Student: The target is an HTH marR-type domain-containing protein from Thiotrichaceae, and the site lies on its helices.

Its sequence is: MPTKPNRKPEIGISSIEADIFKQANQYSDETLAEINQLLMIWGMTALQHSALRVIYVHDKEDVGLPSGEIGKHLITRVPDVTRLLDRMAEKKWLIRERDKNNRRVVRTRLTKIGIELVESTHSSLVKLEQDRLAHMTDREKAELKRLLELAVNHQAD

The starting 88-residue minibinder is: GKSVEEAAKEIKELMKQLKELVKKGDLEGIEELFKKFAKTSANERFSALFSALAKMAKYFPEKDLKLIEGNVEKNFEELLEEIKEEEQ

Predicted starting complex, target first:
């Protein structure tokens, strides 16, 4: 039987680097989908939760964080942090105000609602994250964490 | 129309039963309630929402089940409103 002569066989061979990327991406996409499904119960996305948590952890004095500082702490690159924060302010989860001493700076702080959202979602998210990797031993999880940190912090040396 | 009226009746019955299970702190009962309604719902979008809630029930915070009840009701009301607008 004739074959399809216009297909190059080498395109079907995957490198170990490509396999690692595909598998990490699948794990991330599937876990993020479940996190979003869980957080829908609170009417929020995983990205919105990440922003709330960043402010919760880093604005302990309740003076508000500049948009750039919030963006730096978000692991996922956000093209328009201002738009994200404005939509969350519309939900009354946070307050955005110009700094009294520097009008170029907009500071974002959590409302009482925003604080309660972070606190009420925490244990549920921890349980879900643990459940995703419950089939792995503590040693396997520690090694995976170490290897991912190594891959993420790739520096030529 | 009739589809909206049926969905509204489903939501009312579900919320009545959910309220009692929340009072008892019965997470397993809450999961089974959502599974039951996922199987019997005539509307695919409600069936999908019930299935998602059933899957997530084991992660509900036991100390905040009343908050979860309120959020679930809001999610159903929003979906019902979307369906009403689509039927116009």
């Amino acid at each position: 039987m004739p074959t399809k002569p216009n297909r190059k066989p080498e395109i079907g061979i995957s490198s170990i680097e490509a396999d690692i990327f595909k598998q990490a991406n699948q794990y991330s996409d599937e876990t993020l989908a479940e996190i979003n499904q869980l957080l829908m119960i609170w009417g929020m996305t995983a990205l919105q939760h990440s922003a709330l948590r960043v402010i919760y952890v880093h604005d302990k004095e309740d003076v508000g964080l500049p948009s750039g500082e919030i963006g730096k702490h978000l692991i996922t690159r956000v093209p328009d942090v201002t738009r994200l924060l404005d939509r969350m302010a519309e939900k009354k989860w946070l307050i955005r105000e110009r700094d009294k001493n520097n009008r170029r700076v907009v500071r974002t702080r959590l409302t009482k609602i925003g604080i309660e959202l972070v606190e009420s979602t925490h244990s549920s998210l921890v349980k879900l994250e643990q459940d995703r990797l419950a089939h792995m031993t503590d040693r396997e999880k520690a090694e995976l964490k170490r290897l991912l940190e190594l891959a993420v912090n790739h520096q030529a040396d | 129309g009739k589809s909206v009226e049926e969905a509204a009746k489903e939501i009312k019955e579900l919320m009545k039963q959910l309220k009692e299970l929340v009072k008892k702190g019965d997470l397993e009962g809450i999961e089974e309630l959502f599974k039951k309604f996922a199987k019997t719902s005539a509307n695919e979008r409600f069936s999908a929402l019930f299935s998602a809630l059933a899957k997530m029930a084991k992660y509900f915070p036991e100390k905040d089940l009343k908050l979860i009840e309120g959020n679930v009701e809001k999610n159903f009301e929003e979906l019902l409103e979307e369906i009403k607008e689509e039927e116009q």

How do they meet?

Tutor: Binder helix 3 lies against target residues between E34 and I41 and between S124 and D131. The following loop and helix 4 reach target M40, I41 and W42. All structures and binding changes here are computed, not measured.

Student: In the first round, how does binding shift, if at all, with D64→T?

Tutor: It is predicted to shift sharply downward. Binder loop residue D64 only grazes target S120, yet with threonine no reliable binding arrangement emerges. That faint contact doesn't explain the loss.

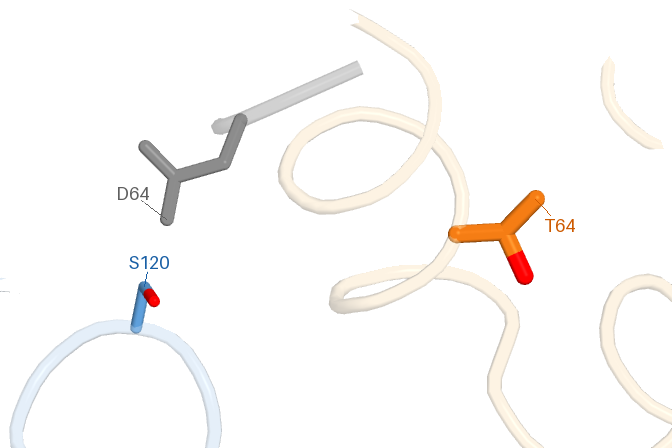
D64→T is overlaid on the earlier pose near target S120, with the old side chain gray, the new one orange and target residues blue. Here and below, any dashes link polar atoms that lie close in one sampled model; some don't hold up in repeat predictions, and the text doesn't count them.

Student: Would M56→N/N71→Y/N75→T bind any differently from the start?

Tutor: No, essentially no differently, as modelled. In helix 3, M56 packs against target Q37 and L38, while N56 keeps L38 and hydrogen-bonds to Q37. In helix 4, Y71 trades a hydrogen bond to the backbone of target I41 for one to E116, and extends its packing to W42 and L117. Position 75 switches its backbone partner from target M40 to I41. Losses elsewhere, including binder K55's salt bridge to target E34, may offset the gains. The starting design stays.

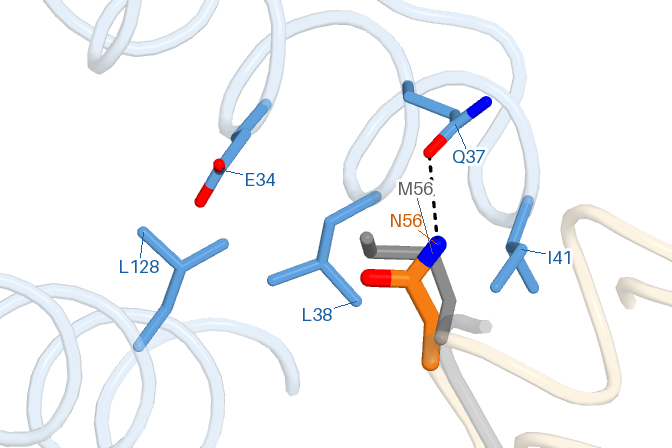
M56→N is shown with target E34, Q37, L38, I41 and L128.

Student: Give me a call on N75→T alone: keep, cut or indifferent?

Tutor: Indifferent; predicted binding is flat. The hydrogen bond to target M40's backbone fades to a light touch, and binder K58 loses its salt bridge to target D131. N75 stays.

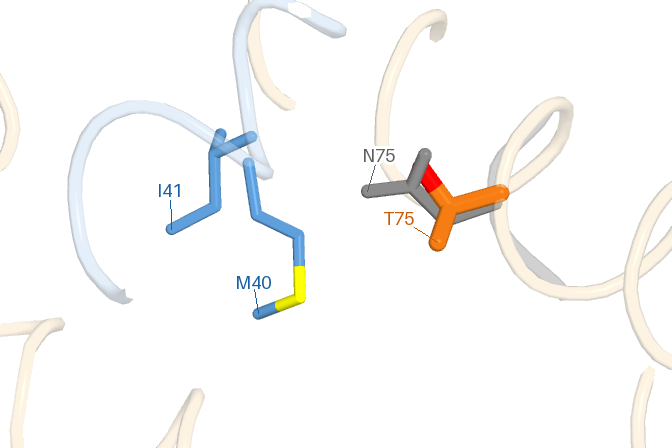
N75→T is shown beside target M40 and I41.

Student: True or false: K58→L binds less tightly than the start.

Tutor: True, far less tightly in the prediction. K58, in helix 3, pairs with target D131. Leucine has no charge to offer, and the variant finds no dependable pose. Lysine probably suits this acidic neighbor, although the previous round loses the bridge harmlessly, so that cannot be the whole explanation.

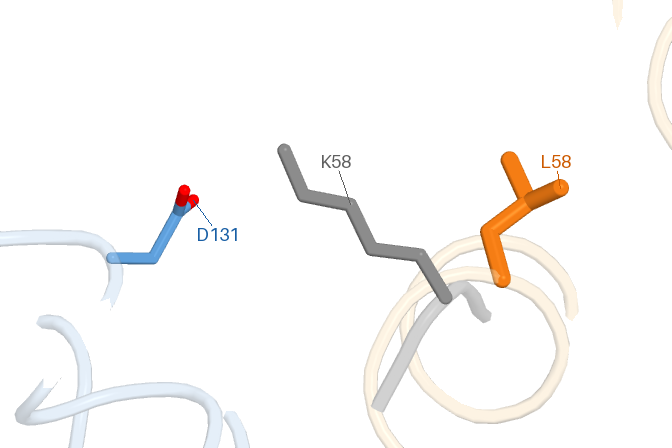
K58→L is overlaid on the earlier pose beside target D131.

Student: Should D64→Y go forward into affinity maturation?

Tutor: Yes; it is predicted to boost binding greatly. Where aspartate skims target S120, tyrosine rests against both E119 and S120, and binder L67 now packs against target E116. The ring plausibly covers more surface while removing a negative charge near target glutamates. This becomes the best design so far.

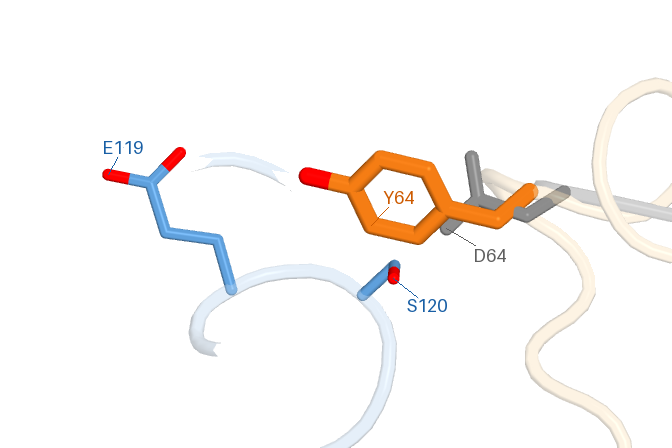
D64→Y is shown with target E119 and S120.

Student: With Y64 in place, does N75→T shift binding?

Tutor: It doesn't shift appreciably in the model. N75 now only brushes target M40 and I41, so threonine's lack of a lasting contact probably costs little. Binder L67 also loses its packing against target E116. The substitution is left behind.

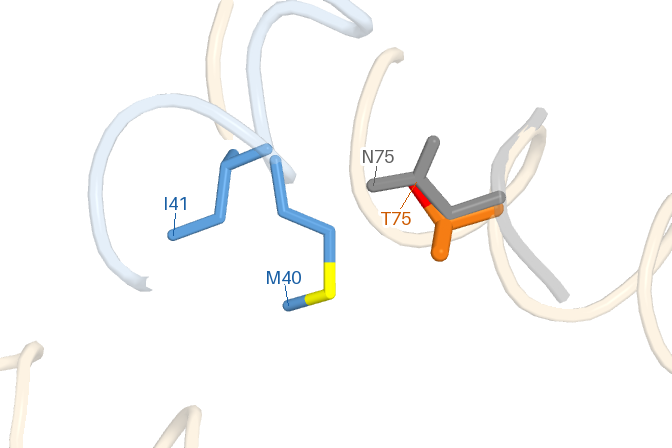
N75→T is shown near target M40 and I41.

Student: Would Y59→M/F60→V/Y64→L bind any differently from the best design so far?

Tutor: Yes, far more weakly by prediction, with no convincing pose. Y59, in helix 3, normally lies against target L38, S124, K127, L128 and D131, with hydrogen bonds to D131 and, through backbone, S124. In the loop, F60 covers target I41 and Y64 covers E119 and S120. Smaller aliphatic side chains presumably cannot replace these rings, but no single substitution can be blamed.

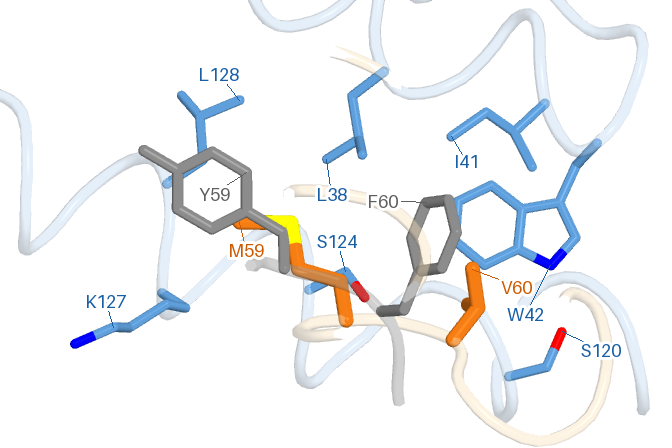
Y59→M/F60→V is shown with target residues including L38, I41, S124, K127 and L128.

Student: Keep, cut or indifferent on L67→K?

Tutor: Cut; computed binding worsens. This helix 4 leucine packs against target E116, and lysine forms a salt bridge there instead. An exposed charge pair may not repay the loss of nonpolar packing.

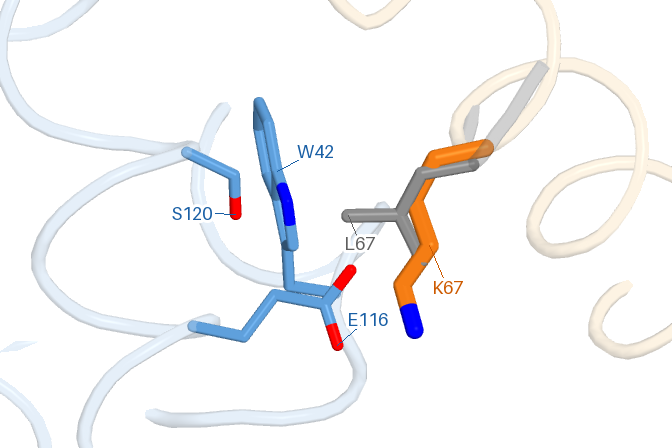
L67→K is shown with target W42, E116 and S120.

Student: True or false: L67→R binds less tightly than the best design so far.

Tutor: True, it is expected to bind less tightly. Arginine also bridges to target E116, while binder I68 loses its packing against target I41. Again, charge seems a poor exchange for leucine.

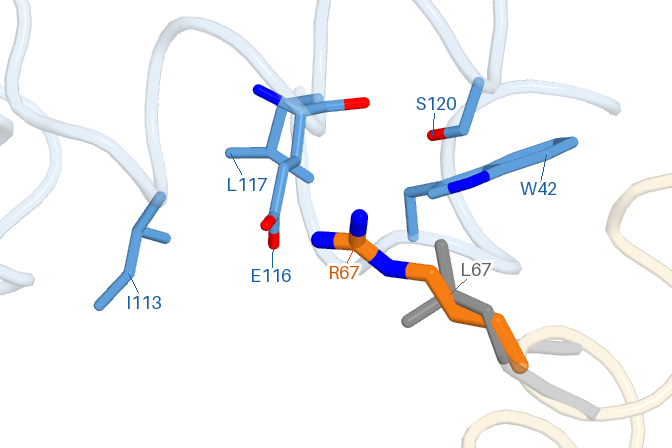
L67→R is shown with target W42, I113, E116, L117 and S120.

Student: Should A52→I be carried forward?

Tutor: Yes; it seems to boost predicted binding. Alanine in helix 3 hardly reaches target Q37, whereas isoleucine settles against it, probably filling spare room. Binder K55 and M56 also gain packing against target E34. The best design so far now carries I52 and Y64.

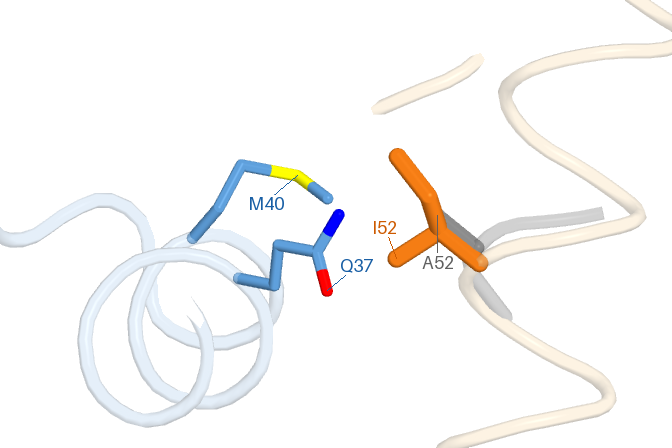
A52→I is shown beside target Q37 and M40.

Student: On that background, how does L67→K shift binding?

Tutor: Steeply downward, in the prediction. L67 here only skirts target W42, E116 and S120, and lysine just grazes E116, with no salt bridge. Binder Y59 gains packing against target L38, but binder M56, Y64 and I68 lose theirs against E34, E119 and W42, respectively. The cost may lie in that wider loosening.

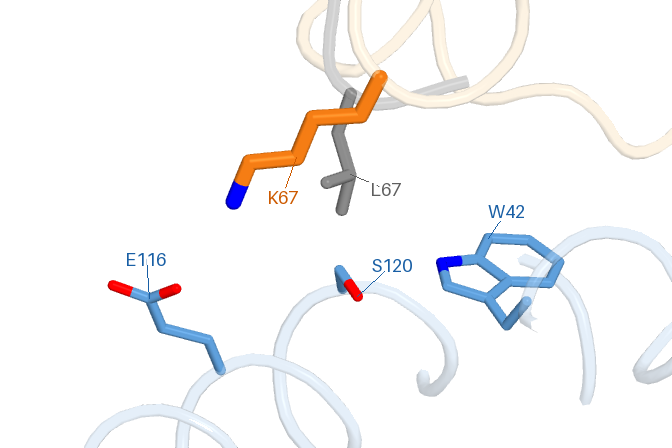
L67→K is shown near target W42, E116 and S120.

Student: Would G25→K/M56→N/N75→T bind any differently?

Tutor: Yes, much more weakly, as computed. Loop position 25 makes no lasting target contact either way, and position 75 stays marginal. M56 spans target E34, L38 and I41, but asparagine keeps only L38, and binder K55 loses its hold on target E34 and Q37. That suggests a weakened helix 3 patch, without isolating a cause.

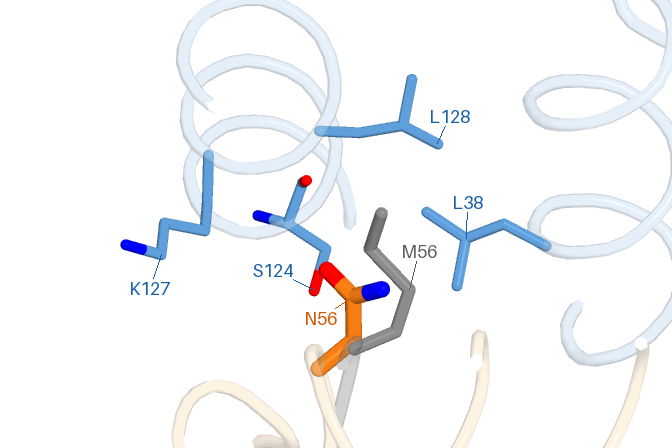
M56→N is shown with target L38, S124, K127 and L128, the old binder overlaid on the new pose.

Student: What is your call on L49→I/K58→S/L67→W?

Tutor: Cut; modelled binding worsens greatly. Tryptophan lies broadly across target W42, E116, L117 and S120, but the binder shifts. In helix 3, I49 only brushes target M40, where leucine packs, and S58 cannot keep the salt bridge to D131. Binder K55 and M56 also let go of target E34. Added contact on one side apparently fails to offset these losses.

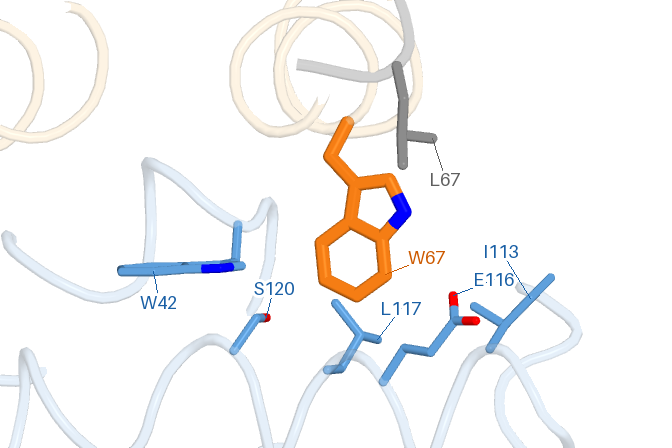
L67→W is shown with target W42, I113, E116, L117 and S120, the old binder overlaid on the new pose.

Student: True or false: M56→N/P61→D/N71→Y binds less tightly than the best design so far.

Tutor: False; it is predicted to bind more tightly. N56 again keeps only target L38, and binder K55 loses target E34. But loop position 61 leaves target W42 to pack against and hydrogen-bond with S123, while position 71 leaves I41 to lay its new ring against W42. Binder I52 gains target M40, and binder F60 and N75 gain backbone hydrogen bonds with target K127 and I41, respectively. Tyrosine may take over proline's job at W42, though the credit belongs to the set. All three are carried forward.

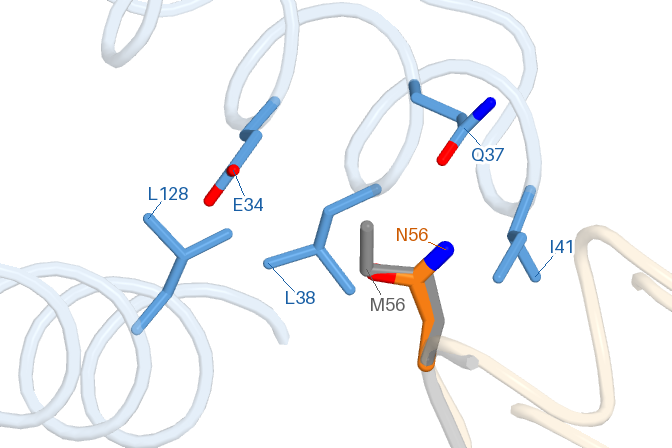
M56→N is shown among target E34, Q37, L38, I41 and L128.

Student: Should Y64→R join them?

Tutor: No; it is expected to undermine binding severely. Arginine keeps target S120 but loses the packing against E119, and binder K55 loses its hydrogen bond to target Q37. New contacts, from binder E62 to target K127 and binder Y71 to target I41 and E116, don't compensate.

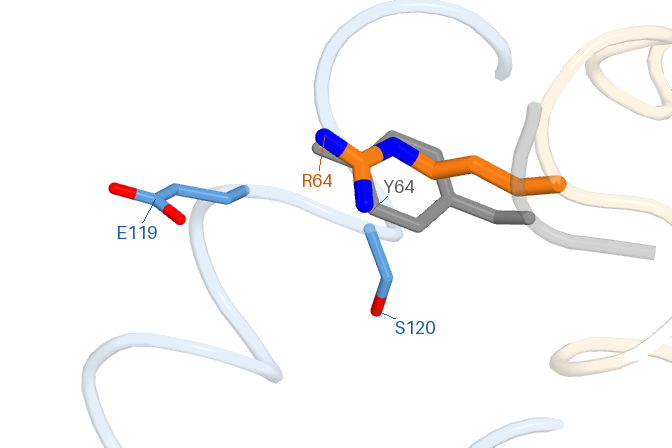
Y64→R is shown with target E119 and S120.

Student: How does binding shift with Y64→K?

Tutor: Far downward, by prediction. Lysine touches target S120 and hydrogen-bonds to S123, but the E119 packing and binder K55's bond to target Q37 go again. This spot seems to prefer a broad ring to a flexible positive side chain, despite the nearby glutamate.

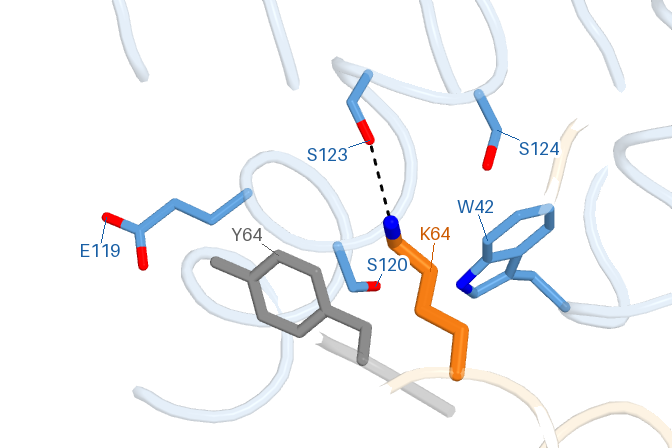
Y64→K is shown with target W42, E119, S120, S123 and S124.

Student: Which design comes out best overall?

Tutor: The one carrying A52→I/M56→N/P61→D/D64→Y/N71→Y. Its interface is confidently modelled, and its predicted binding is far better than the start's.

Its sequence is: GKSVEEAAKEIKELMKQLKELVKKGDLEGIEELFKKFAKTSANERFSALFSILAKNAKYFDEKYLKLIEGYVEKNFEELLEEIKEEEQ

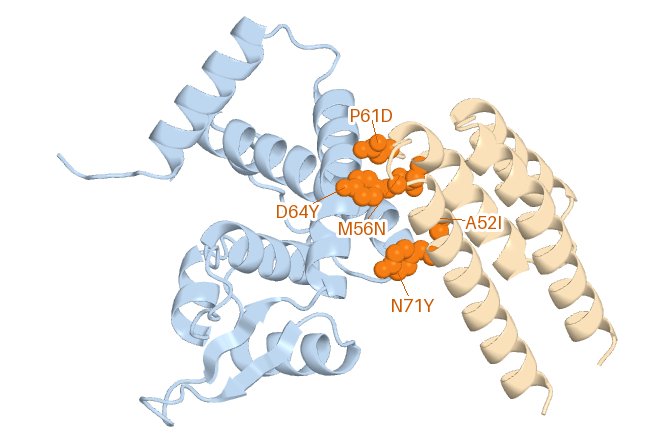
The final complex is shown with the target pale blue, the binder pale orange and side chains that differ from the start as orange spheres.

Student: So what does this target want from a binder?

Tutor: The predictions favor tyrosine at binder position 64, against target E119 and S120, and a larger nonpolar side chain, isoleucine, at 52, against Q37 and M40. They favor keeping binder K58 beside target D131, Y59 along the same target helix, and nonpolar L49, L53, F60 and I68 over target M40, I41 and W42, though of these only K58 is changed alone. Binder N56, D61 and Y71 are favored as a group, and position 75 tolerates asparagine or threonine.

They argue against threonine, lysine or arginine at 64, lysine or arginine in place of L67, and removing the rings at 59, 60 and 64 together. Near target E116 and E119, they favor packing over simply supplying an opposite charge.